The binder covered a helical surface of a bacterial DUF86 domain-containing protein, where phenylalanine and isoleucine side chains lay among polar and acidic residues. It was a 70-residue minibinder that met this surface with its first two helices. All structures and effects on binding were predicted computationally, and none was measured.

Target sequence: MNQKDKTILIKIMDYCLEIKDTHNFFKQNKELFTNEKNGFIYRNSITMPILQIGELSKMLSIEFLNEYTKIPWKMIMRMRDIVAHHYGSLDYEIVWNTSVSDIPELYQGIEEILKE

Starting binder sequence: MKFSSDAEIFFRAVRYYIEGLLRKGLSPEEAKKKFKQLFSIIDEYGYTKEELIEYLKNDPEALDIVRENA

Co-folded model of the target and the binder:
Amino acid sequence: MNQKDKTILIKIMDYCLEIKDTHNFFKQNKELFTNEKNGFIYRNSITMPILQIGELSKMLSIEFLNEYTKIPWKMIMRMRDIVAHHYGSLDYEIVWNTSVSDIPELYQGIEEILKE
Amino acid sequence: MKFSSDAEIFFRAVRYYIEGLLRKGLSPEEAKKKFKQLFSIIDEYGYTKEELIEYLKNDPEALDIVRENA
Repeated sequence: MNQKDKTILIKIMDYCLEIKDTHNFFKQNKELFTNEKNGFIYRNSITMPILQIGELSKMLSIEFLNEYTKIPWKMIMRMRDIVAHHYGSLDYEIVWNTSVSDIPELYQGIEEILKE
Repeated sequence: MKFSSDAEIFFRAVRYYIEGLLRKGLSPEEAKKKFKQLFSIIDEYGYTKEELIEYLKNDPEALDIVRENA
């Protein structure tokens, strides 16, 4: 794994931690997250890091992506599509589930890679 | 000015929201409505416009649109 890939992975981990911190601040309040009038700060504070994670994943080398296939990198890259193409209540549910389930798994998977 | 841990997380969330608004490209009328809602939420959490302005002091694009709609 080259130095550029390591730098990208660290940035992805930092965004994963931002998402965790945001959920802690808002007490993982899904009702607030989905509220059309009052949830927009919470939602955007989750969707922007998700967009960045997807963008950063596209910058990983082909060599890295071919070697570390246990992480579903194609799905991670598609996380930017959740933010870019879907605006509505369905988008909120997908974003929520991604942020509480997939993001912690991604963090752990990257952490294991960097320990090697 | 140094912000508490909670204030830092909150204002980072607010900055992300503002960045999203800038990417959309709002009309002046839409921006006025969105910032009215934003300032109401900031006040509800016990923070001020002045604190937001201080937080954004090194982000001129975000600072400009906040000031234009304050």

Each candidate was made from, and compared with, the best design so far, termed the reference. All substitutions were in the binder.

The first candidate combined Y16T and I41Q, and in short, much weaker binding was predicted. Binder Tyr16, on helix 1, had hydrogen-bonded to target Glu18, made a backbone hydrogen bond with Asn44 and lain against Ser45, Met48 and Pro49. Binder Ile41, on helix 2, had contacted target Asn38 and Phe40. The candidate could not be placed reliably on the target, and the effects of its two polar replacements could not be separated.

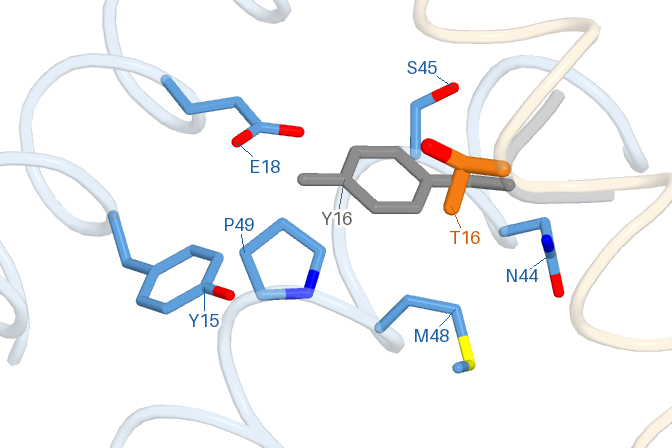
Y16T is shown near target Glu18, Asn44 and Met48, with the old side chain in gray, the new one in orange and target residues in blue. Each close-up shows one of several predicted models, with close polar atoms joined by dashes; the text counts only contacts that most of the models share.

After A13L and I41L, predicted binding of the target improved. Binder Ala13, on helix 1, had only grazed target Ile41 and Ser45, whereas Leu13 reached target Phe25 and Phe26. Binder Leu41 kept the contacts with target Asn38 and Phe40 and added target Ile41. The new nonpolar packing plausibly outweighed that lost by binder Arg12, Leu38 and Tyr45 against target Glu18, Ile41 and Phe25, respectively. Both substitutions were carried forward.

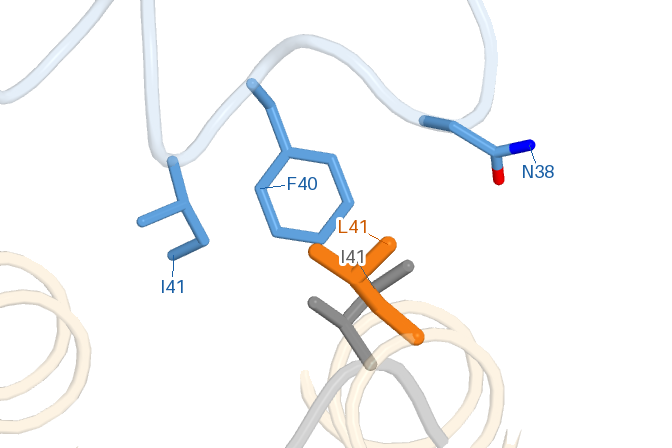
Binder I41L is shown with target Asn38, Phe40 and Ile41.

L41H appeared to hurt modelled binding severely. Leucine had rested against target Asn38, Phe40 and Ile41, and with histidine no dependable complex emerged. A flat, polar imidazole was probably a poor substitute for an aliphatic side chain on this largely nonpolar patch.

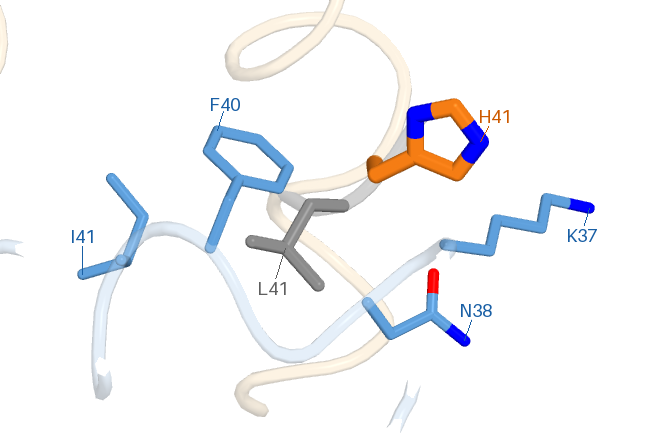
L41H is shown beside target Asn38, Phe40 and Ile41.

With Q37E and L38M in helix 2, the computed verdict was much poorer binding. Both positions touched target Phe40 only lightly, before and after. Binder Leu41 lost its packing against target Asn38, although binder Leu13 gained target Thr22 and binder Tyr16 gained target Glu18. These modest shifts did not explain so large a decline.

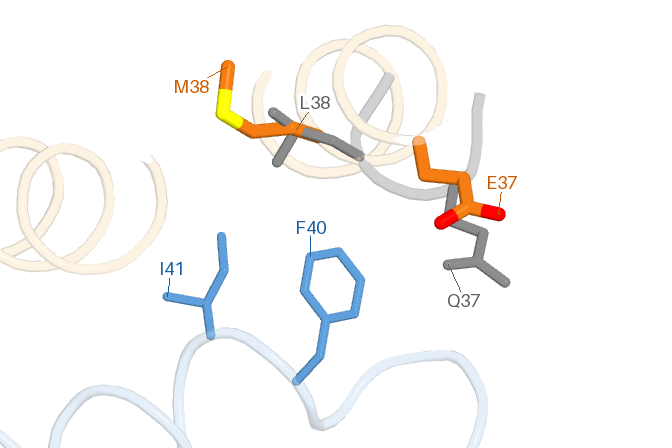
L38M and Q37E are shown with target Phe40 and Ile41.

For L13F, the prediction was simply much worse binding. Phenylalanine retained leucine's contacts with target Phe25 and Phe26 and extended to target Thr22, Ile41 and Ser45. The rigid ring may have fitted the space less comfortably, but the contacts alone did not account for the result.

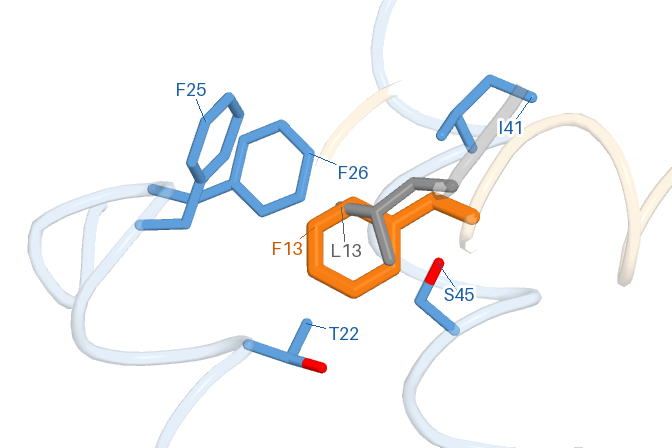
L13F is shown among target Thr22, Phe25, Phe26, Ile41 and Ser45.

Following Q37R and L41V, expected binding deteriorated sharply. Binder Arg37 lay more fully against target Phe40 than glutamine had, and binder Tyr16 gained target Glu18. Binder Val41, however, kept only target Phe40, giving up Asn38 and Ile41. Valine may have been too short to span the patch, although its effect was not isolated.

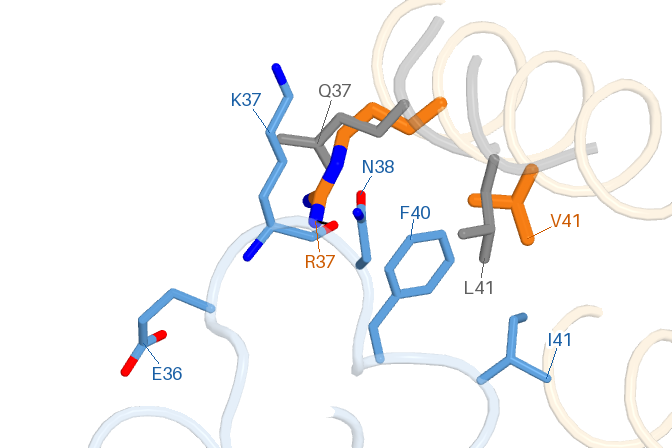
L41V and Q37R are shown near target Asn38, Phe40 and Ile41.

Q37Y seemed, in the prediction, to do considerable harm to binding. Binder Gln37 had made only glancing contact with target Phe40. An aromatic ring might in principle have stacked on that phenylalanine, but the candidate had no well-defined position on the target.

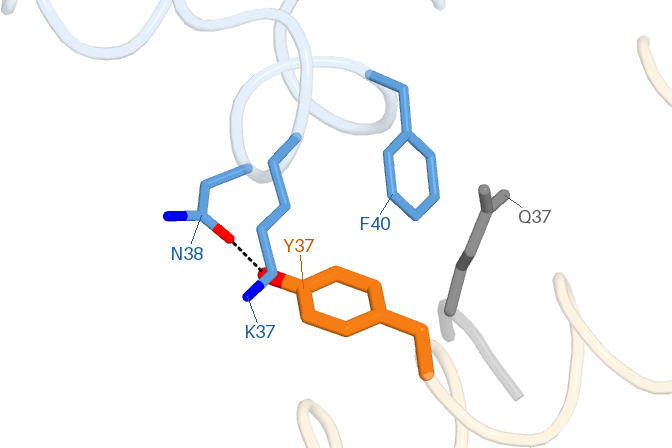
Q37Y is shown with target Lys37, Asn38 and Phe40.

With F10Y and E44M in the binder, predicted binding held steady. Binder Tyr10, on helix 1, lay against target Phe25 as phenylalanine had, suggesting room for the hydroxyl group. Binder Met44, on helix 2, packed against target Asn38, which glutamate had scarcely reached. Neither substitution was retained.

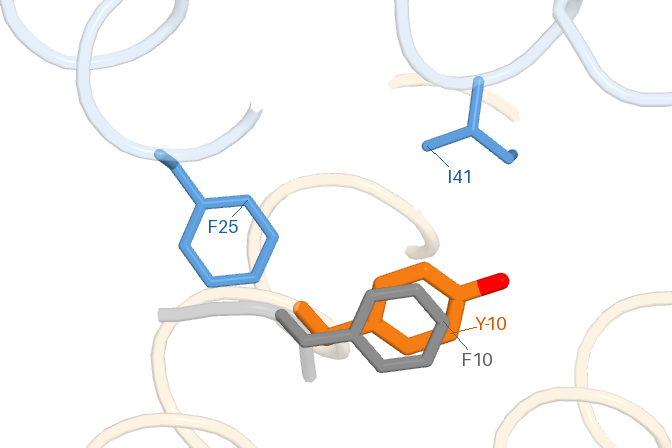
F10Y is shown beside target Phe25 and Ile41.

Q37W, in brief, was expected to weaken binding greatly. Replacing the glutamine at the edge of target Phe40 with tryptophan left the binding mode unresolved. Together with the tyrosine result, this suggested that binder position 37 accommodated bulky rings poorly.

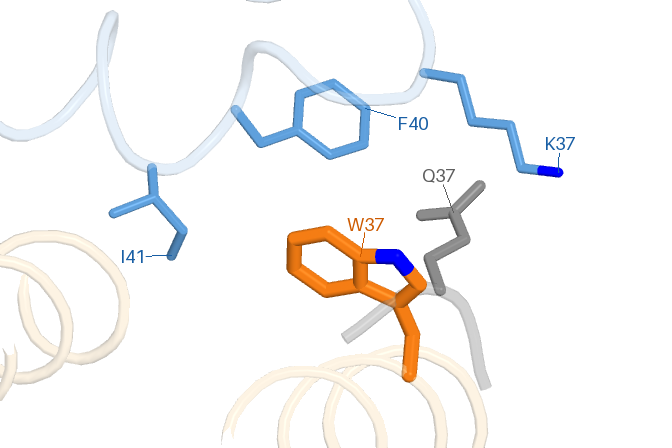
Q37W is shown with target Lys37, Phe40 and Ile41.

After L38K and L41I, modelled binding fell steeply. Binder Leu38 had skirted target Phe40 and Ile41, while binder Leu41 had covered both along with target Asn38. No reliable arrangement was found for the candidate. A charge beside nonpolar residues and the return to a β-branched isoleucine could each have contributed.

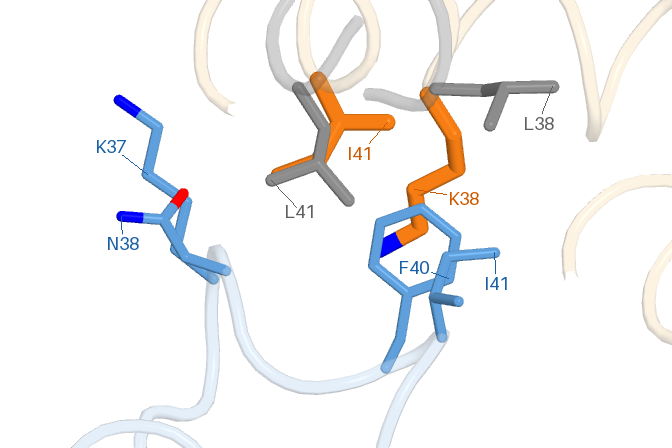
L41I and L38K are shown near target Asn38, Phe40 and Ile41.

The combination of F10Y, L13K and L38A appeared highly damaging to computed binding. Binder Phe10 had contacted target Phe25, binder Leu13 had contacted Phe25 and Phe26, and binder Leu38 had bordered target Phe40 and Ile41. The new complex was too uncertain to interpret. Because Tyr10 had been tolerated earlier, the lysine facing aromatic rings and the shortened side chain at position 38 were the likelier causes.

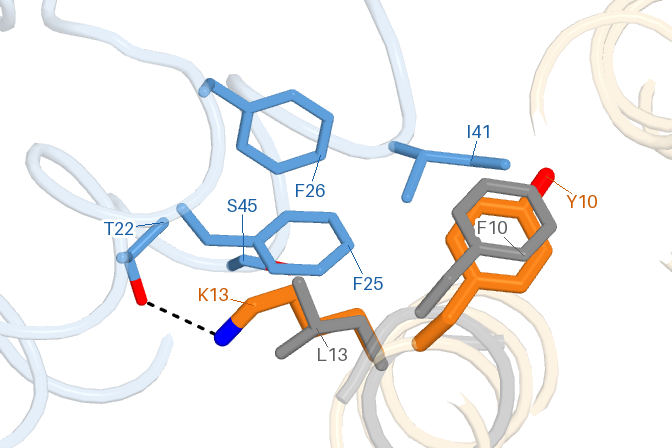
L13K and F10Y are shown with target Thr22, Phe25 and Phe26.

For Q37M, the predicted verdict was essentially unchanged binding. Methionine settled against target Phe40, which glutamine had only brushed. Its flexible, uncharged chain apparently fitted where rings had not, but the closer contact brought no clear benefit and the reference kept Gln37.

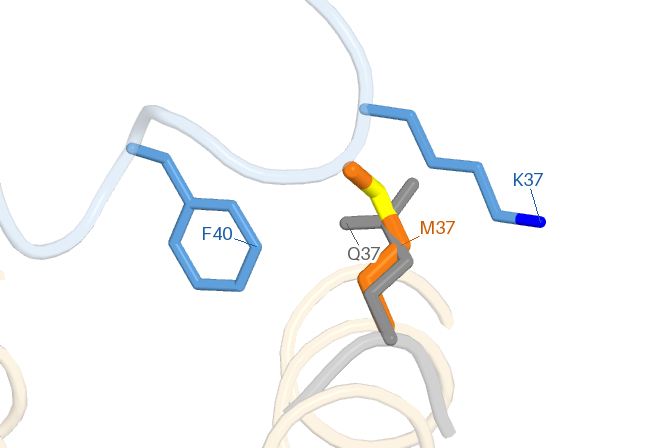
Q37M is shown beside target Lys37 and Phe40.

For F10Q with L38W, the prediction amounted to far weaker binding. Binder Phe10 had lain against target Phe25 and binder Leu38 at the margin of target Phe40 and Ile41, whereas the candidate found no convincing placement. Loss of the aromatic pairing, crowding by tryptophan, or both might have been responsible.

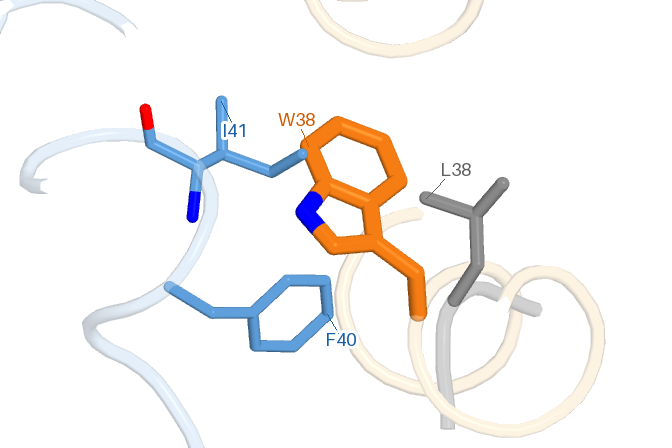
L38W is shown near target Phe40 and Ile41, with the candidate laid onto the reference's pose.

With L38F alone, expected binding deteriorated markedly. Although leucine had made only slight contact with target Phe40 and Ile41, the phenylalanine variant could not be positioned with confidence. Leucine's shape may have mattered for seating helix 2, a role that its sparse target contacts would not have revealed.

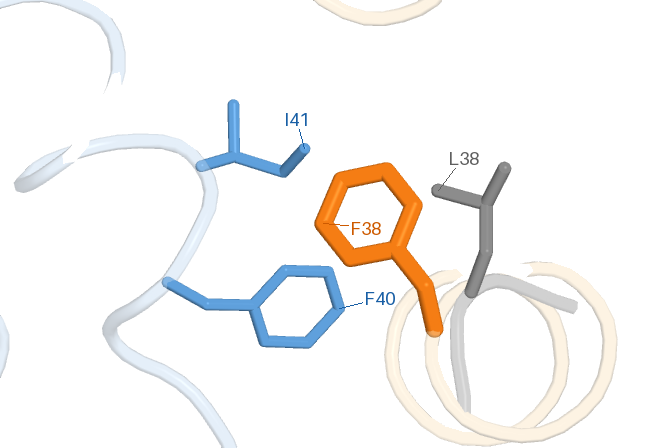
L38F is shown near target Phe40 and Ile41, with the candidate superimposed on the reference's pose.

R23I together with L41W seemed to impair modelled binding substantially. Binder Arg23, on helix 1, had grazed target Met48, and isoleucine made no consistent target contact. Binder Trp41 kept target Phe40 and Ile41 but exchanged Asn38 for Phe26, while binder Tyr16 gained target Glu18. The indole may have been too large for the site, though a cost from R23I could not be excluded.

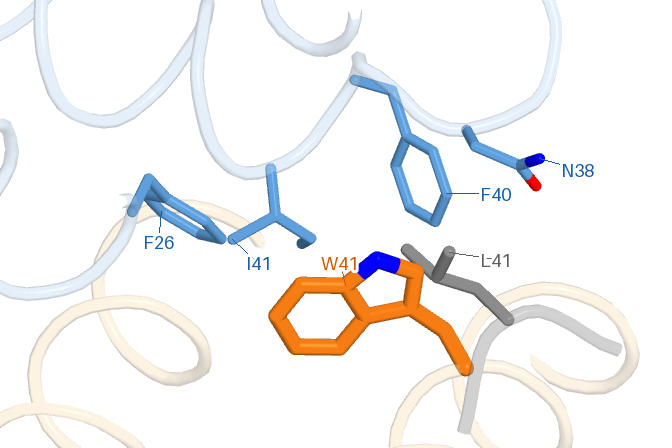
L41W is shown among target Phe26, Asn38, Phe40 and Ile41.

With D6S, L13T and Y16K in helix 1, computed binding worsened greatly. In the reference, Asp6 had brushed target Phe25, Leu13 had met target Phe25 and Phe26, and Tyr16 had covered target Ser45, Met48 and Pro49. No trustworthy complex was obtained. A small, polar threonine plausibly served the phenylalanines poorly, but this candidate could not apportion the loss.

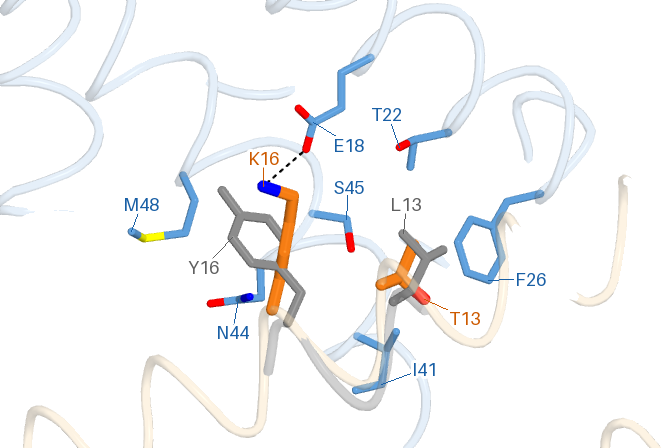
Y16K and L13T are shown with target Glu18, Phe26, Ser45 and Met48.

For D6K, Y16L and E44Q, the overall prediction was better binding. Binder Lys6 packed against target Phe25, presumably through its methylene groups, where aspartate had hardly reached. Binder Leu16 retained target Met48 but not Ser45 or Pro49, and binder Gln44, like glutamate, touched target Asn38 only lightly. The set also removed two negative charges, and no single change could be credited. All three entered the reference.

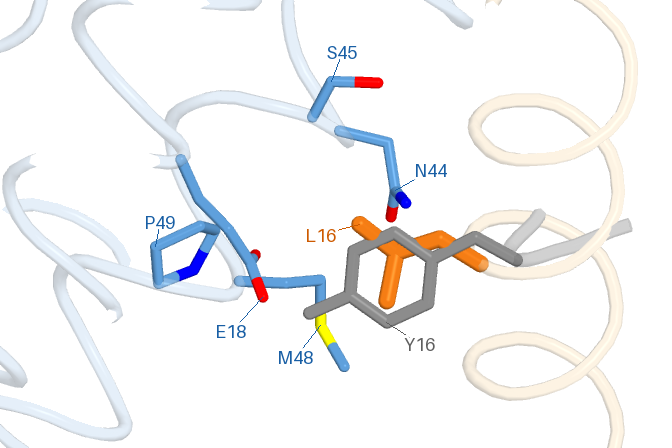
Y16L is shown near target Glu18, Ser45, Met48 and Pro49.

After L16K, predicted binding of the target improved. Binder position 16 exchanged nonpolar contact with target Met48 for a salt bridge to target Glu18, suggesting that a complementary charge was worth more there than leucine's packing. Lys16 was carried forward. Its earlier appearance in a much poorer candidate had therefore probably reflected the residues that accompanied it.

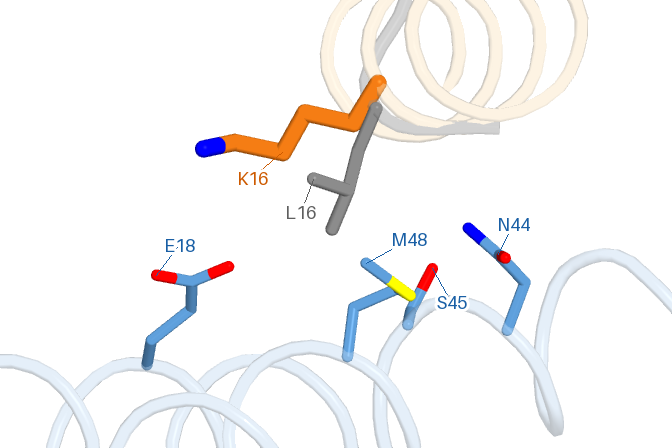
L16K is shown with target Glu18, Asn44, Ser45 and Met48.

I9L with Y17A appeared to reduce computed binding drastically. Binder Leu9 contacted target Phe25 as isoleucine had. Binder Tyr17, also on helix 1, had spanned target Phe40, Ile41 and Asn44, whereas alanine reached only Asn44. New packing of binder Phe10 against target Ile41, and of binder Leu13 against target Thr22 and Phe25, did not compensate. Removal of the ring was the more plausible cause, although it was not tested alone.

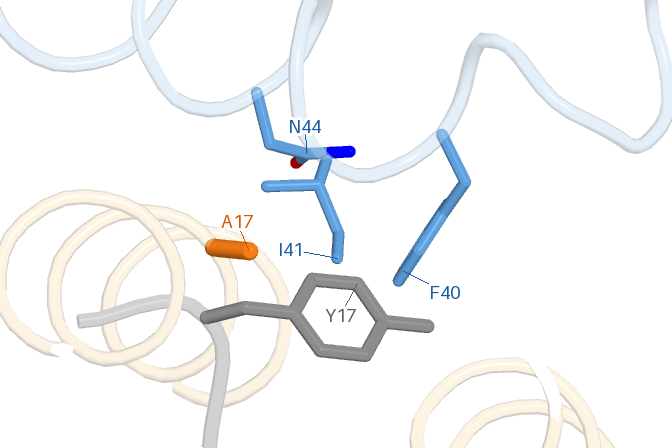
Y17A is shown beside target Phe40, Ile41 and Asn44.

The best design overall was the reference produced by L16K. It differed from the start by D6K, A13L, Y16K, I41L and E44Q, had a confidently modelled interface, and was predicted to bind far better.

Final binder sequence: MKFSSKAEIFFRLVRKYIEGLLRKGLSPEEAKKKFKQLFSLIDQYGYTKEELIEYLKNDPEALDIVRENA

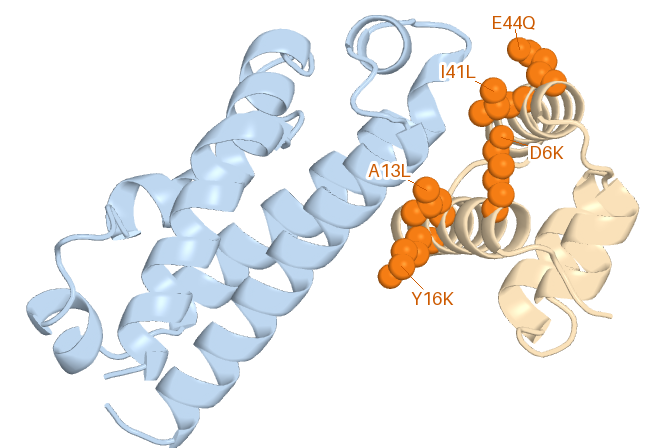
The final complex is shown with the target in pale blue, the binder in pale orange and the side chains that differ from the start as orange spheres.

Taken together, the predictions favored a closely fitted nonpolar core with complementary polar groups at its edges. On binder helix 1, Lys6, Ile9 and an aromatic residue at position 10 gathered around target Phe25, while a leucine at position 13 met target Phe26 and Ser45. The ring of binder Tyr17 covered target Phe40, Ile41 and Asn44. On helix 2, leucine was preferred at position 41, across target Asn38, Phe40 and Ile41, and at position 38, beside target Ile41. Binder position 37 accepted a flexible, uncharged glutamine or methionine against target Phe40. At the edges, the predictions favored a lysine at binder position 16 to pair with target Glu18. Binder Gln44 hydrogen-bonded to target Asn38, though its own contribution was not isolated.

The predictions disfavored aromatic rings at binder positions 13, 37, 38 and 41, even where these reached additional target residues. Candidates that placed a charge at position 13, 37 or 38, or a smaller side chain at position 10, 13, 17, 38 or 41, were also predicted to bind much worse, although each carried other substitutions. On this surface, matching side-chain shape and charge appeared to matter more than enlarging the contact.